Target, an HK97-gp10 family putative phage morphogenesis protein from Bacillota: MGLNVDFSKLNNKISKLANKANQKNIDKALDKGDIVLKRAMRNEVPKDTGELKRSIGEINRKGKGTKRTSTVGINSDDREVIERGYYQEHGTKRISGKKWMKRASKNSKDKVLEVMAKSLKEDMKDS

Starting nanobody, numbered sequentially along its chain: QLQLVESGGGLVQAGGSLRLSCTASGRINAMGWFRQGPGKEREFVASITRRFGSTYYADSVKGRFTISRDNAKNTLYLQMNSLKSEDTAVYYCAKVFYFFFVGHNSINVIAVVWGKGTRVTVSS

The predicted pose of the binder on its target:
């Protein structure tokens, strides 16, 4: 699952709510999850200039209903910023990677699911 | 609002050369060229950064095409040598961004503002 925010790990009751939700409810839940993941990434990003931290954001959002997925990553019009983030995650031939993005994803997983479930429960409680 | 205007397209024989230009109405950090051949999807050709002038090329054009820029004139160039019939396309100048996310083993490029394009036809 990496840095994707999606519905694939929700329990059966919440998944049934998501199946009944409209696109607005789905996107709102993904927005809540994205906030948690972005915050975790900003906390884990290696000590660096603000340029890398500012490059954290949603890359795309694809799919419909419970298959809808938000992908969070790093983007910039400065490729050197992107390369720095890439090598800090994966390492080079000479330097081990810090895996800061993978760690952010792992550390925030439960909270991402929690806020998405809460968003769906709130939006769908009269249905 | 940012505008990109391409020029330099035309008809050229295989093996020949052309130089494309693109003038931007304002400053752009990363710029690139894309192309769309007949019946094909638009594809990346080359990009160049402002700060260090770093260049990146699609495999299909490496060694034949050279991207460059003149920052004082807000102008992007594509020198195309050893042209082949498969280089026939509409060539688009673009403002570009780079992106990366975990689980992906490459850095990717997207265009966020497009020029109107200039047609290049390579005859046999």
């Amino acid at each position: 699952m990496g840095l994707n925010v999606d519905f694939s790990k929700l329990n059966n009751k919440i998944s049934k709510l998501a199946n009944k939700a409209n696109q607005k409810n789905i996107d709102k839940a993904l927005d809540k999850g994205d906030i948690v993941l972005k915050r975790a990434m900003r906390n884990e990003v290696p000590k660096d200039t603000g340029e890398l931290k500012r490059s954290i954001g949603e890359i795309n959002r694809k799919g419909k209903g419970t298959k809808r997925t938000s992908t969070v990553g790093i983007n910039s019009d400065d490729r050197e910023v992107i390369e720095r983030g890439y090598y800090q995650e994966h390492g080079t031939k000479r330097i081990s990677g810090k895996k800061w993005m993978k760690r952010a994803s792992k550390n925030s997983k439960d909270k991402v699911l929690e806020v998405m479930a809460k968003s769906l429960k709130e939006d769908m409680k009269d249905s | 609002q940012l505008q990109l205007v391409e020029s330099g397209g035309g008809l050229v024989q295989a093996g020949g050369s052309l130089r494309l230009s693109c003038t931007a109405s304002g400053r752009i950090n990363a710029m690139g060229w894309f192309r769309q051949g007949p019946g094909k999807e638009r594809e990346f050709v080359a990009s160049i950064t402002r700060r260090f002038g770093s260049t990146y090329y699609a495999d299909s054009v490496k060694g034949r095409f050279t991207i460059s820029r003149d920052n004082a004139k807000n102008t992007l160039y594509l020198q195309m040598n050893s042209l082949k019939s498969e280089d026939t396309a509409v060539y688009y100048c673009a403002k570009v961004f780079y992106f990366f996310f975990v689980g992906h083993n490459s850095i990717n490029v997207i265009a966020v503002v497009w020029g109107k394009g200039t047609r290049v036809t390579v005859s046999s």

All structures and binding outcomes here are computed, and none has been checked by experiment.

## Variant 1

What does I107W, in the binder's CDR3, do to the starting design?

Prediction: Predicted binding is reduced. Neither design can be placed reliably on the target, so contacts cannot explain the difference. The start remains the incumbent.

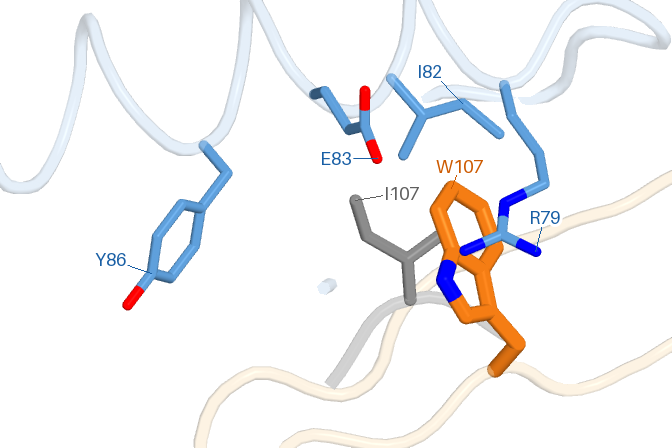
I107W near target Arg79, Ile82, Glu83 and Tyr86, with the old side chain gray, the new one orange and target residues blue. Dashes in these pictures mark polar contacts in a single prediction; a bond that most other predictions lack is treated as absent in the text.

## Variant 2

How does F97N+F99Y+V102I, also in CDR3, fare?

Prediction: It is a better predicted binder and becomes the incumbent. The nanobody now adopts a defined pose. Its Asn97 hydrogen-bonds to target Asn75, Tyr99 rests against target Ile59 and Asn75, and Ile102 meets target Gly2, Leu3 and Lys102. A small amide plausibly suits the polar surface at Asn75, but this comparison cannot divide the credit.

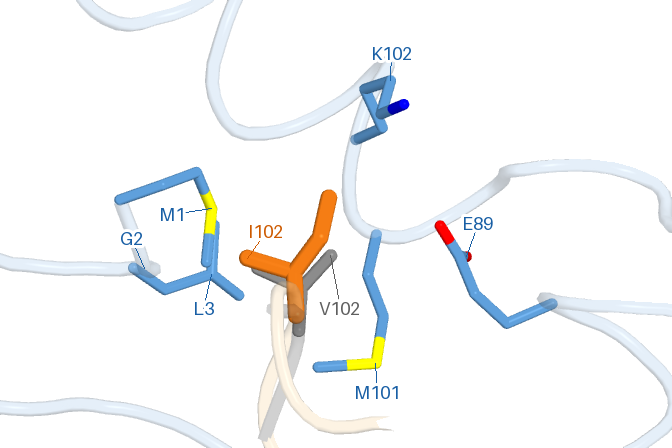
V102I with target Gly2, Leu3, Met101 and Lys102.

## Variant 3

What follows from N29S+Y98T+G103H, spanning CDR1 and CDR3?

Prediction: Predicted affinity decreases sharply. In the incumbent, Asn29 hydrogen-bonds to target Asp77, Tyr98 lies against target Arg79 and Ile82, and Gly103 grazes target Met1. The variant has no dependable pose. Shorter side chains at 29 and 98 may miss their partners, though no edit is isolated.

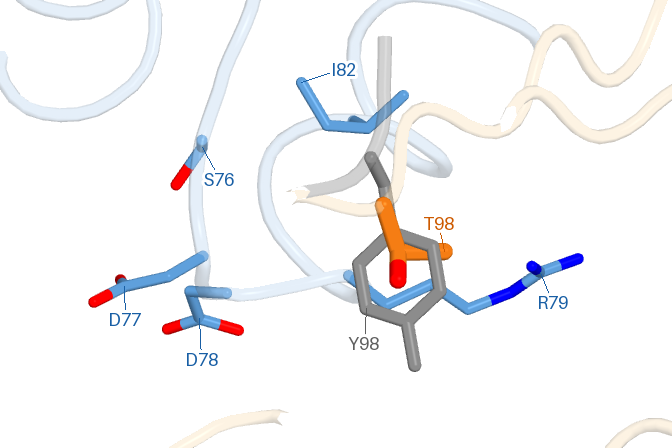
Y98T, overlaid on the earlier design's pose, with target Ser76, Arg79 and Ile82.

## Variant 4

What does Y98H do alone?

Prediction: The variant is predicted to bind much more weakly. Binder Tyr98 pairs its backbone with target Ser76, which histidine could also do, yet the pose becomes uncertain. The smaller, more polar ring probably covers target Arg79 and Ile82 less well.

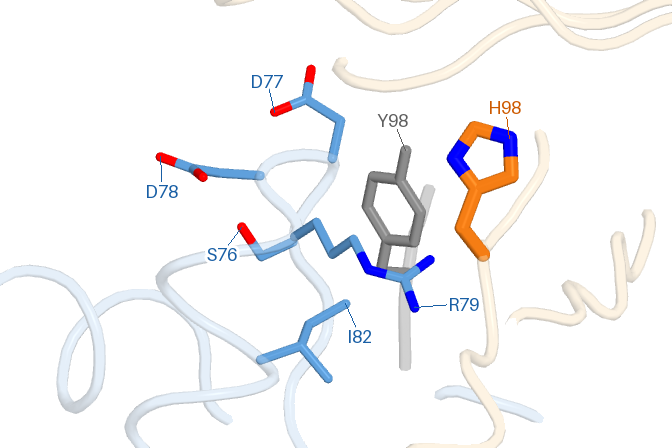
Y98H with target Ser76, Arg79 and Ile82.

## Variant 5

How does A30L+N97F+Y98F compare with the incumbent?

Prediction: It is a far poorer predicted binder. The edits enlarge binder Ala30 beside target Asp77, remove the amide that bonds to target Asn75, and strip the hydroxyl from binder Tyr98. No reliable pose emerges, and any of these could contribute.

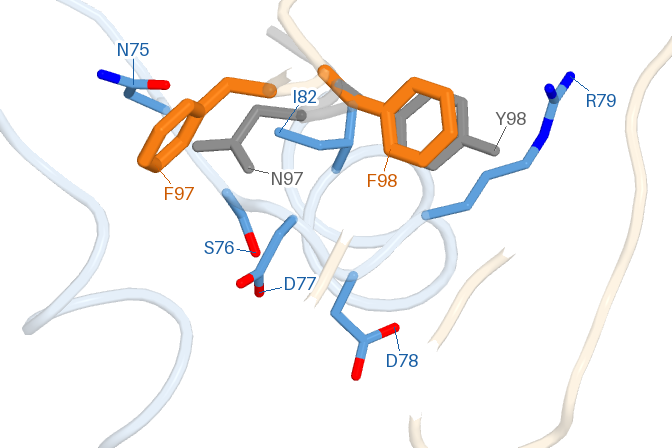
Y98F and N97F with target Asn75, Asp77, Arg79 and Ile82.

## Variant 6

What is the effect of I110K, late in CDR3?

Prediction: Predicted binding is improved, and the edit is kept. Binder Ile110 has no consistent partner, whereas Lys110 hydrogen-bonds to the backbone of target Ile59. Its long, amine-tipped side chain likely adds an anchor that isoleucine cannot. Binder Ile102 also gains contact with target Glu89.

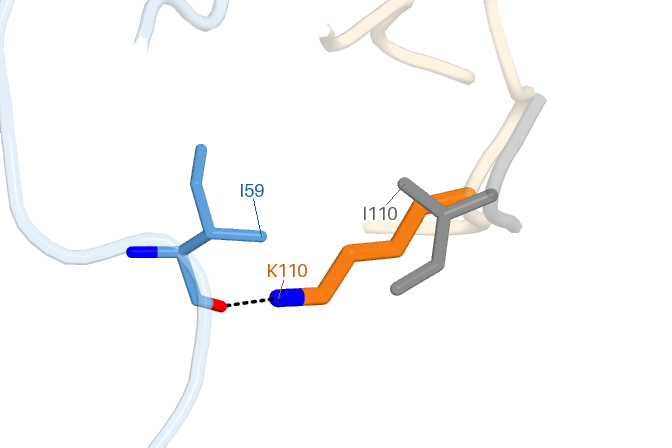
I110K with target Ile59.

## Variant 7

What happens with N97I+Y99F+I102V?

Prediction: Predicted affinity decreases. Binder Ile97 lacks the hydrogen bond to target Asn75, and the shorter Val102 loses target Gly2 and Glu89, while Phe99 keeps tyrosine's partners. Binder Arg51 also loses its salt bridge to target Glu80, and binder Tyr56 its hydrogen bond to target Arg79. The cost may be shared among these losses.

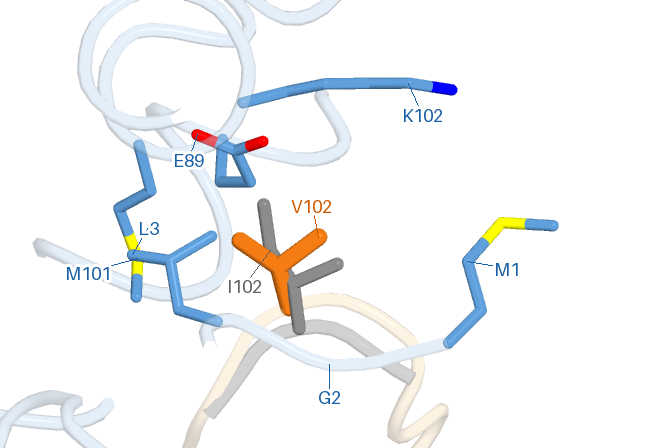
I102V with target Gly2, Leu3, Glu89 and Met101.

## Variant 8

How does T49W, in CDR2, fare?

Prediction: Predicted binding is greatly reduced. Binder Thr49 only brushes target Arg79, while Trp49 presses against target Asp78, Arg79 and Glu80. Added contact does not itself explain the decline; perhaps the bulky ring shields these charged residues from water.

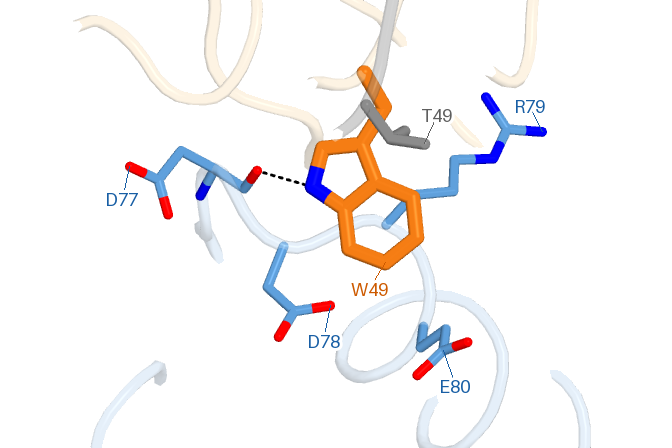
T49W with target Asp78, Arg79 and Glu80.

## Variant 9

What does A30K+Y56E+N97L do?

Prediction: The variant is predicted to bind far more weakly. It has no trustworthy pose. Binder Ala30, at the fringe of target Asp77, becomes long and charged, while the hydrogen-bonding partners of target Arg79 and Asn75, binder Tyr56 and Asn97, are replaced. Complementary charges apparently cannot compensate.

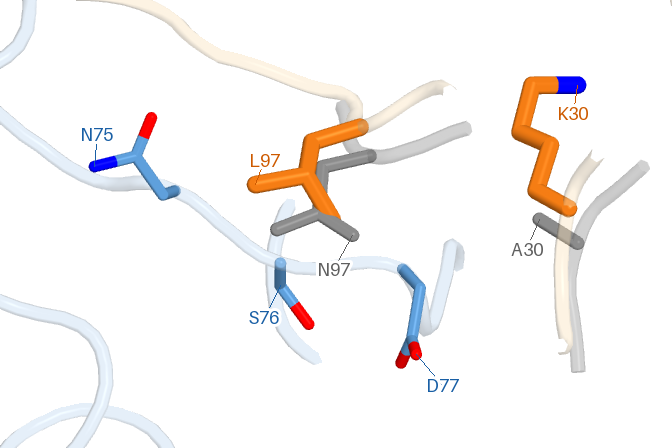
N97L and A30K with target Asn75, Ser76 and Asp77.

## Variant 10

What comes of V96L, early in CDR3?

Prediction: It yields a poorer predicted binder. Either side chain merely skims target Asp77. Elsewhere, binder Tyr98 gains contact with target Ile82 and binder Ile107 loses target Arg79, suggesting an indirect effect on the loop's shape.

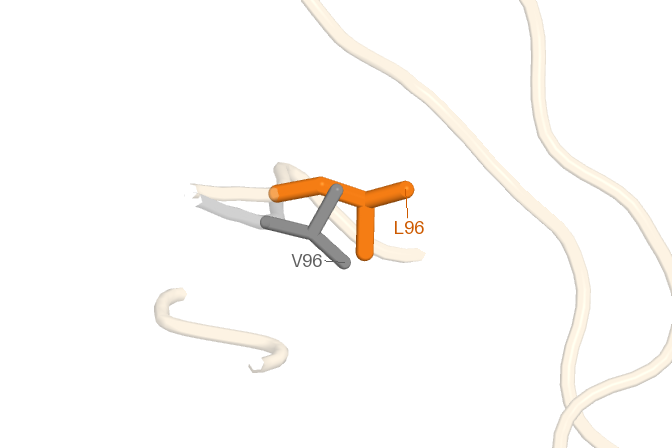
V96L, with no target residue near enough to draw.

## Variant 11

How does F101S, in the middle of CDR3, compare?

Prediction: Predicted affinity increases, making this the incumbent. Binder Phe101 leans on target Thr71, whereas Ser101 hydrogen-bonds to the backbone of target Val72. A small hydroxyl side chain seems to suit this strand better than a ring, even though binder Arg51 loses a salt bridge to target Asp78.

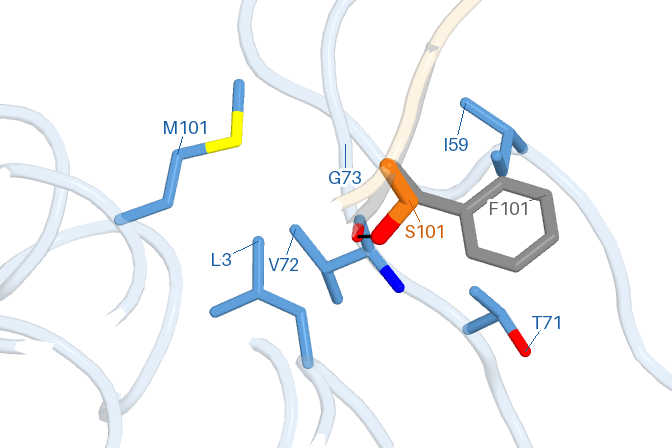
F101S with target Thr71, Val72 and Gly73.

## Variant 12

What follows from N97F+Y99K+F100M?

Prediction: Predicted binding is strongly reduced. Binder Lys99 adds a hydrogen bond to the backbone of target Ile59, but Phe97 forfeits the one to target Asn75. Binder Met100 retains backbone pairing and contact with target Tyr86, trading packing against target Ile74, His90 and Met101 for Ile82. Binder Ser101 also loses its hydrogen bond, so the whole segment may sit less well.

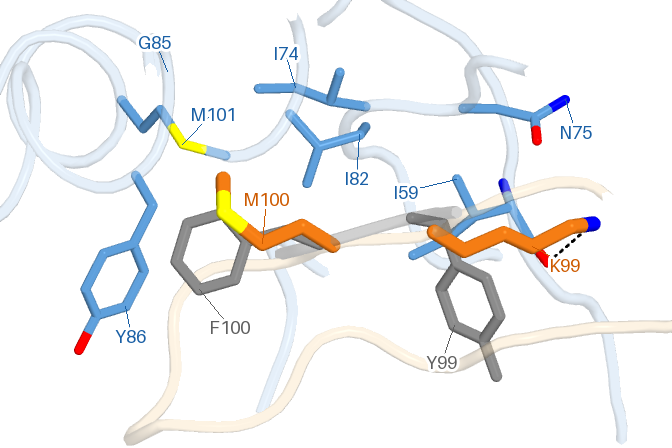
F100M and Y99K with target Ile59, Ile74, Ile82 and Tyr86.

## Variant 13

What happens with A30M+Y98S+Y99F?

Prediction: Predicted affinity decreases steeply. Binder Met30 spreads across target Asp77 to Arg79, and Phe99 keeps tyrosine's contacts. Binder Ser98 still pairs with the backbone of target Ser76 but no longer reaches target Ile82. This fits a need for a large side chain at 98, although the other edits may contribute.

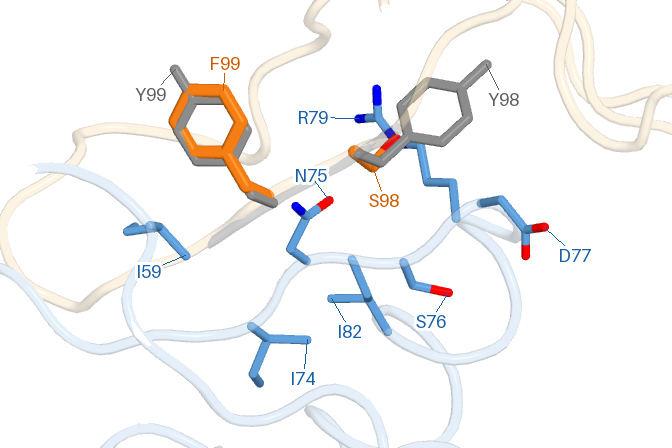
Y98S and Y99F with target Ile59, Ser76, Arg79 and Ile82.

## Variant 14

What does N97F do alone?

Prediction: It gives a much poorer predicted binder. Binder Phe97 still touches target Asn75, Ser76 and Asp77, but cannot form asparagine's hydrogen bond to Asn75. Binder Arg51 also switches from target Glu80 to target Glu51 and Asp78. The amide therefore seems to help position the binder on this polar patch.

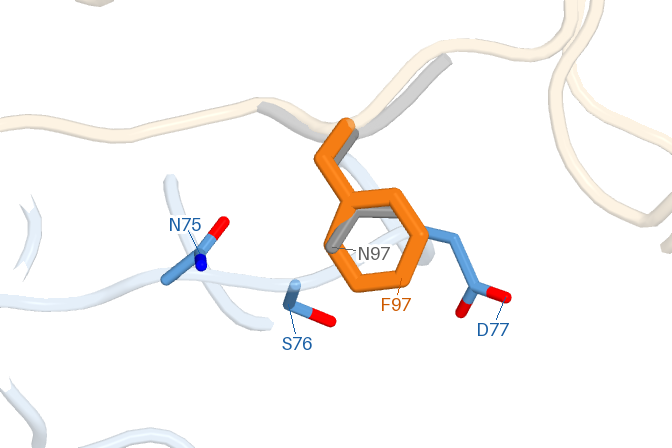
N97F with target Asn75, Ser76 and Asp77.

## Variant 15

How does F52R+Y99F+F100V, spanning CDR2 and CDR3, fare?

Prediction: It is predicted to bind more tightly and becomes the incumbent. Binder Arg52 forms a salt bridge with target Glu80, which Phe52 only touches, and Phe99 keeps tyrosine's partners. Binder Val100 holds target Ile74 and Tyr86 but gives up target His90 and Met101.

Binder Ile102 leaves target Gly2 and Glu89, reaches target Leu37 and Met41, and pairs with the backbone of target Val72 as binder Ser101 loses its bond there. The smaller valine may let the loop settle, but no edit can be credited alone.

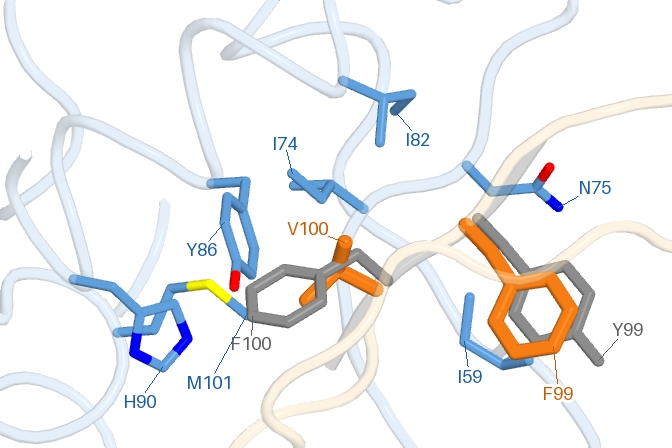
F100V and Y99F with target Ile59, Ile74, Asn75 and Tyr86.

## What the target wants

Variant 15 is the best overall and a far better predicted binder than the start: QLQLVESGGGLVQAGGSLRLSCTASGRINAMGWFRQGPGKEREFVASITRRRGSTYYADSVKGRFTISRDNAKNTLYLQMNSLKSEDTAVYYCAKVNYFVSIGHNSINVKAVVWGKGTRVTVSS

It carries F52R+F97N+F100V+F101S+V102I+I110K, with position 99 back at phenylalanine.

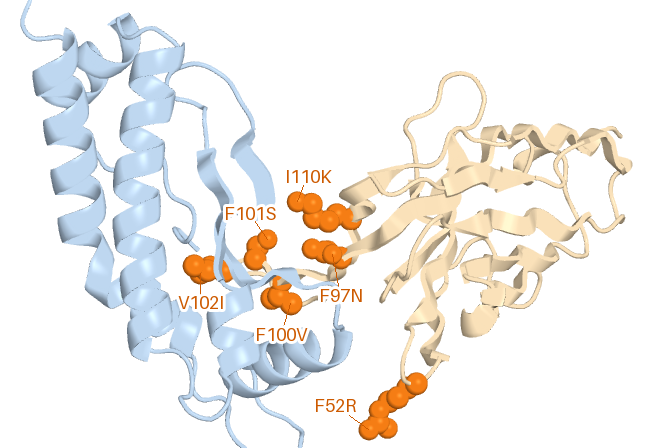
The whole final complex, with the target pale blue, the binder pale orange and side chains that differ from the start as orange spheres.

The predictions favor a CDR3 whose backbone at 98, 100 and 102 pairs with target Ser76, Ile74 and Val72. Single edits support binder Asn97 for hydrogen bonding, Tyr98 for covering target Arg79 and Ile82, a small polar residue at 101, and Lys110 for reaching the backbone of target Ile59.

Combined edits suggest an aromatic ring at binder position 99, valine at 100, isoleucine at 102 against hydrophobic helix residues, and arginine at 52 joining binder Arg51 at target Glu80. Binder Asn29, Tyr56 and Asn105 add hydrogen bonds, while binder Ile107 lies along the target helix from Arg79 to Tyr86.

The predictions disfavor hydrophobic residues at binder position 97, smaller polar ones at 98, tryptophan at 49 or 107, and leucine at 96.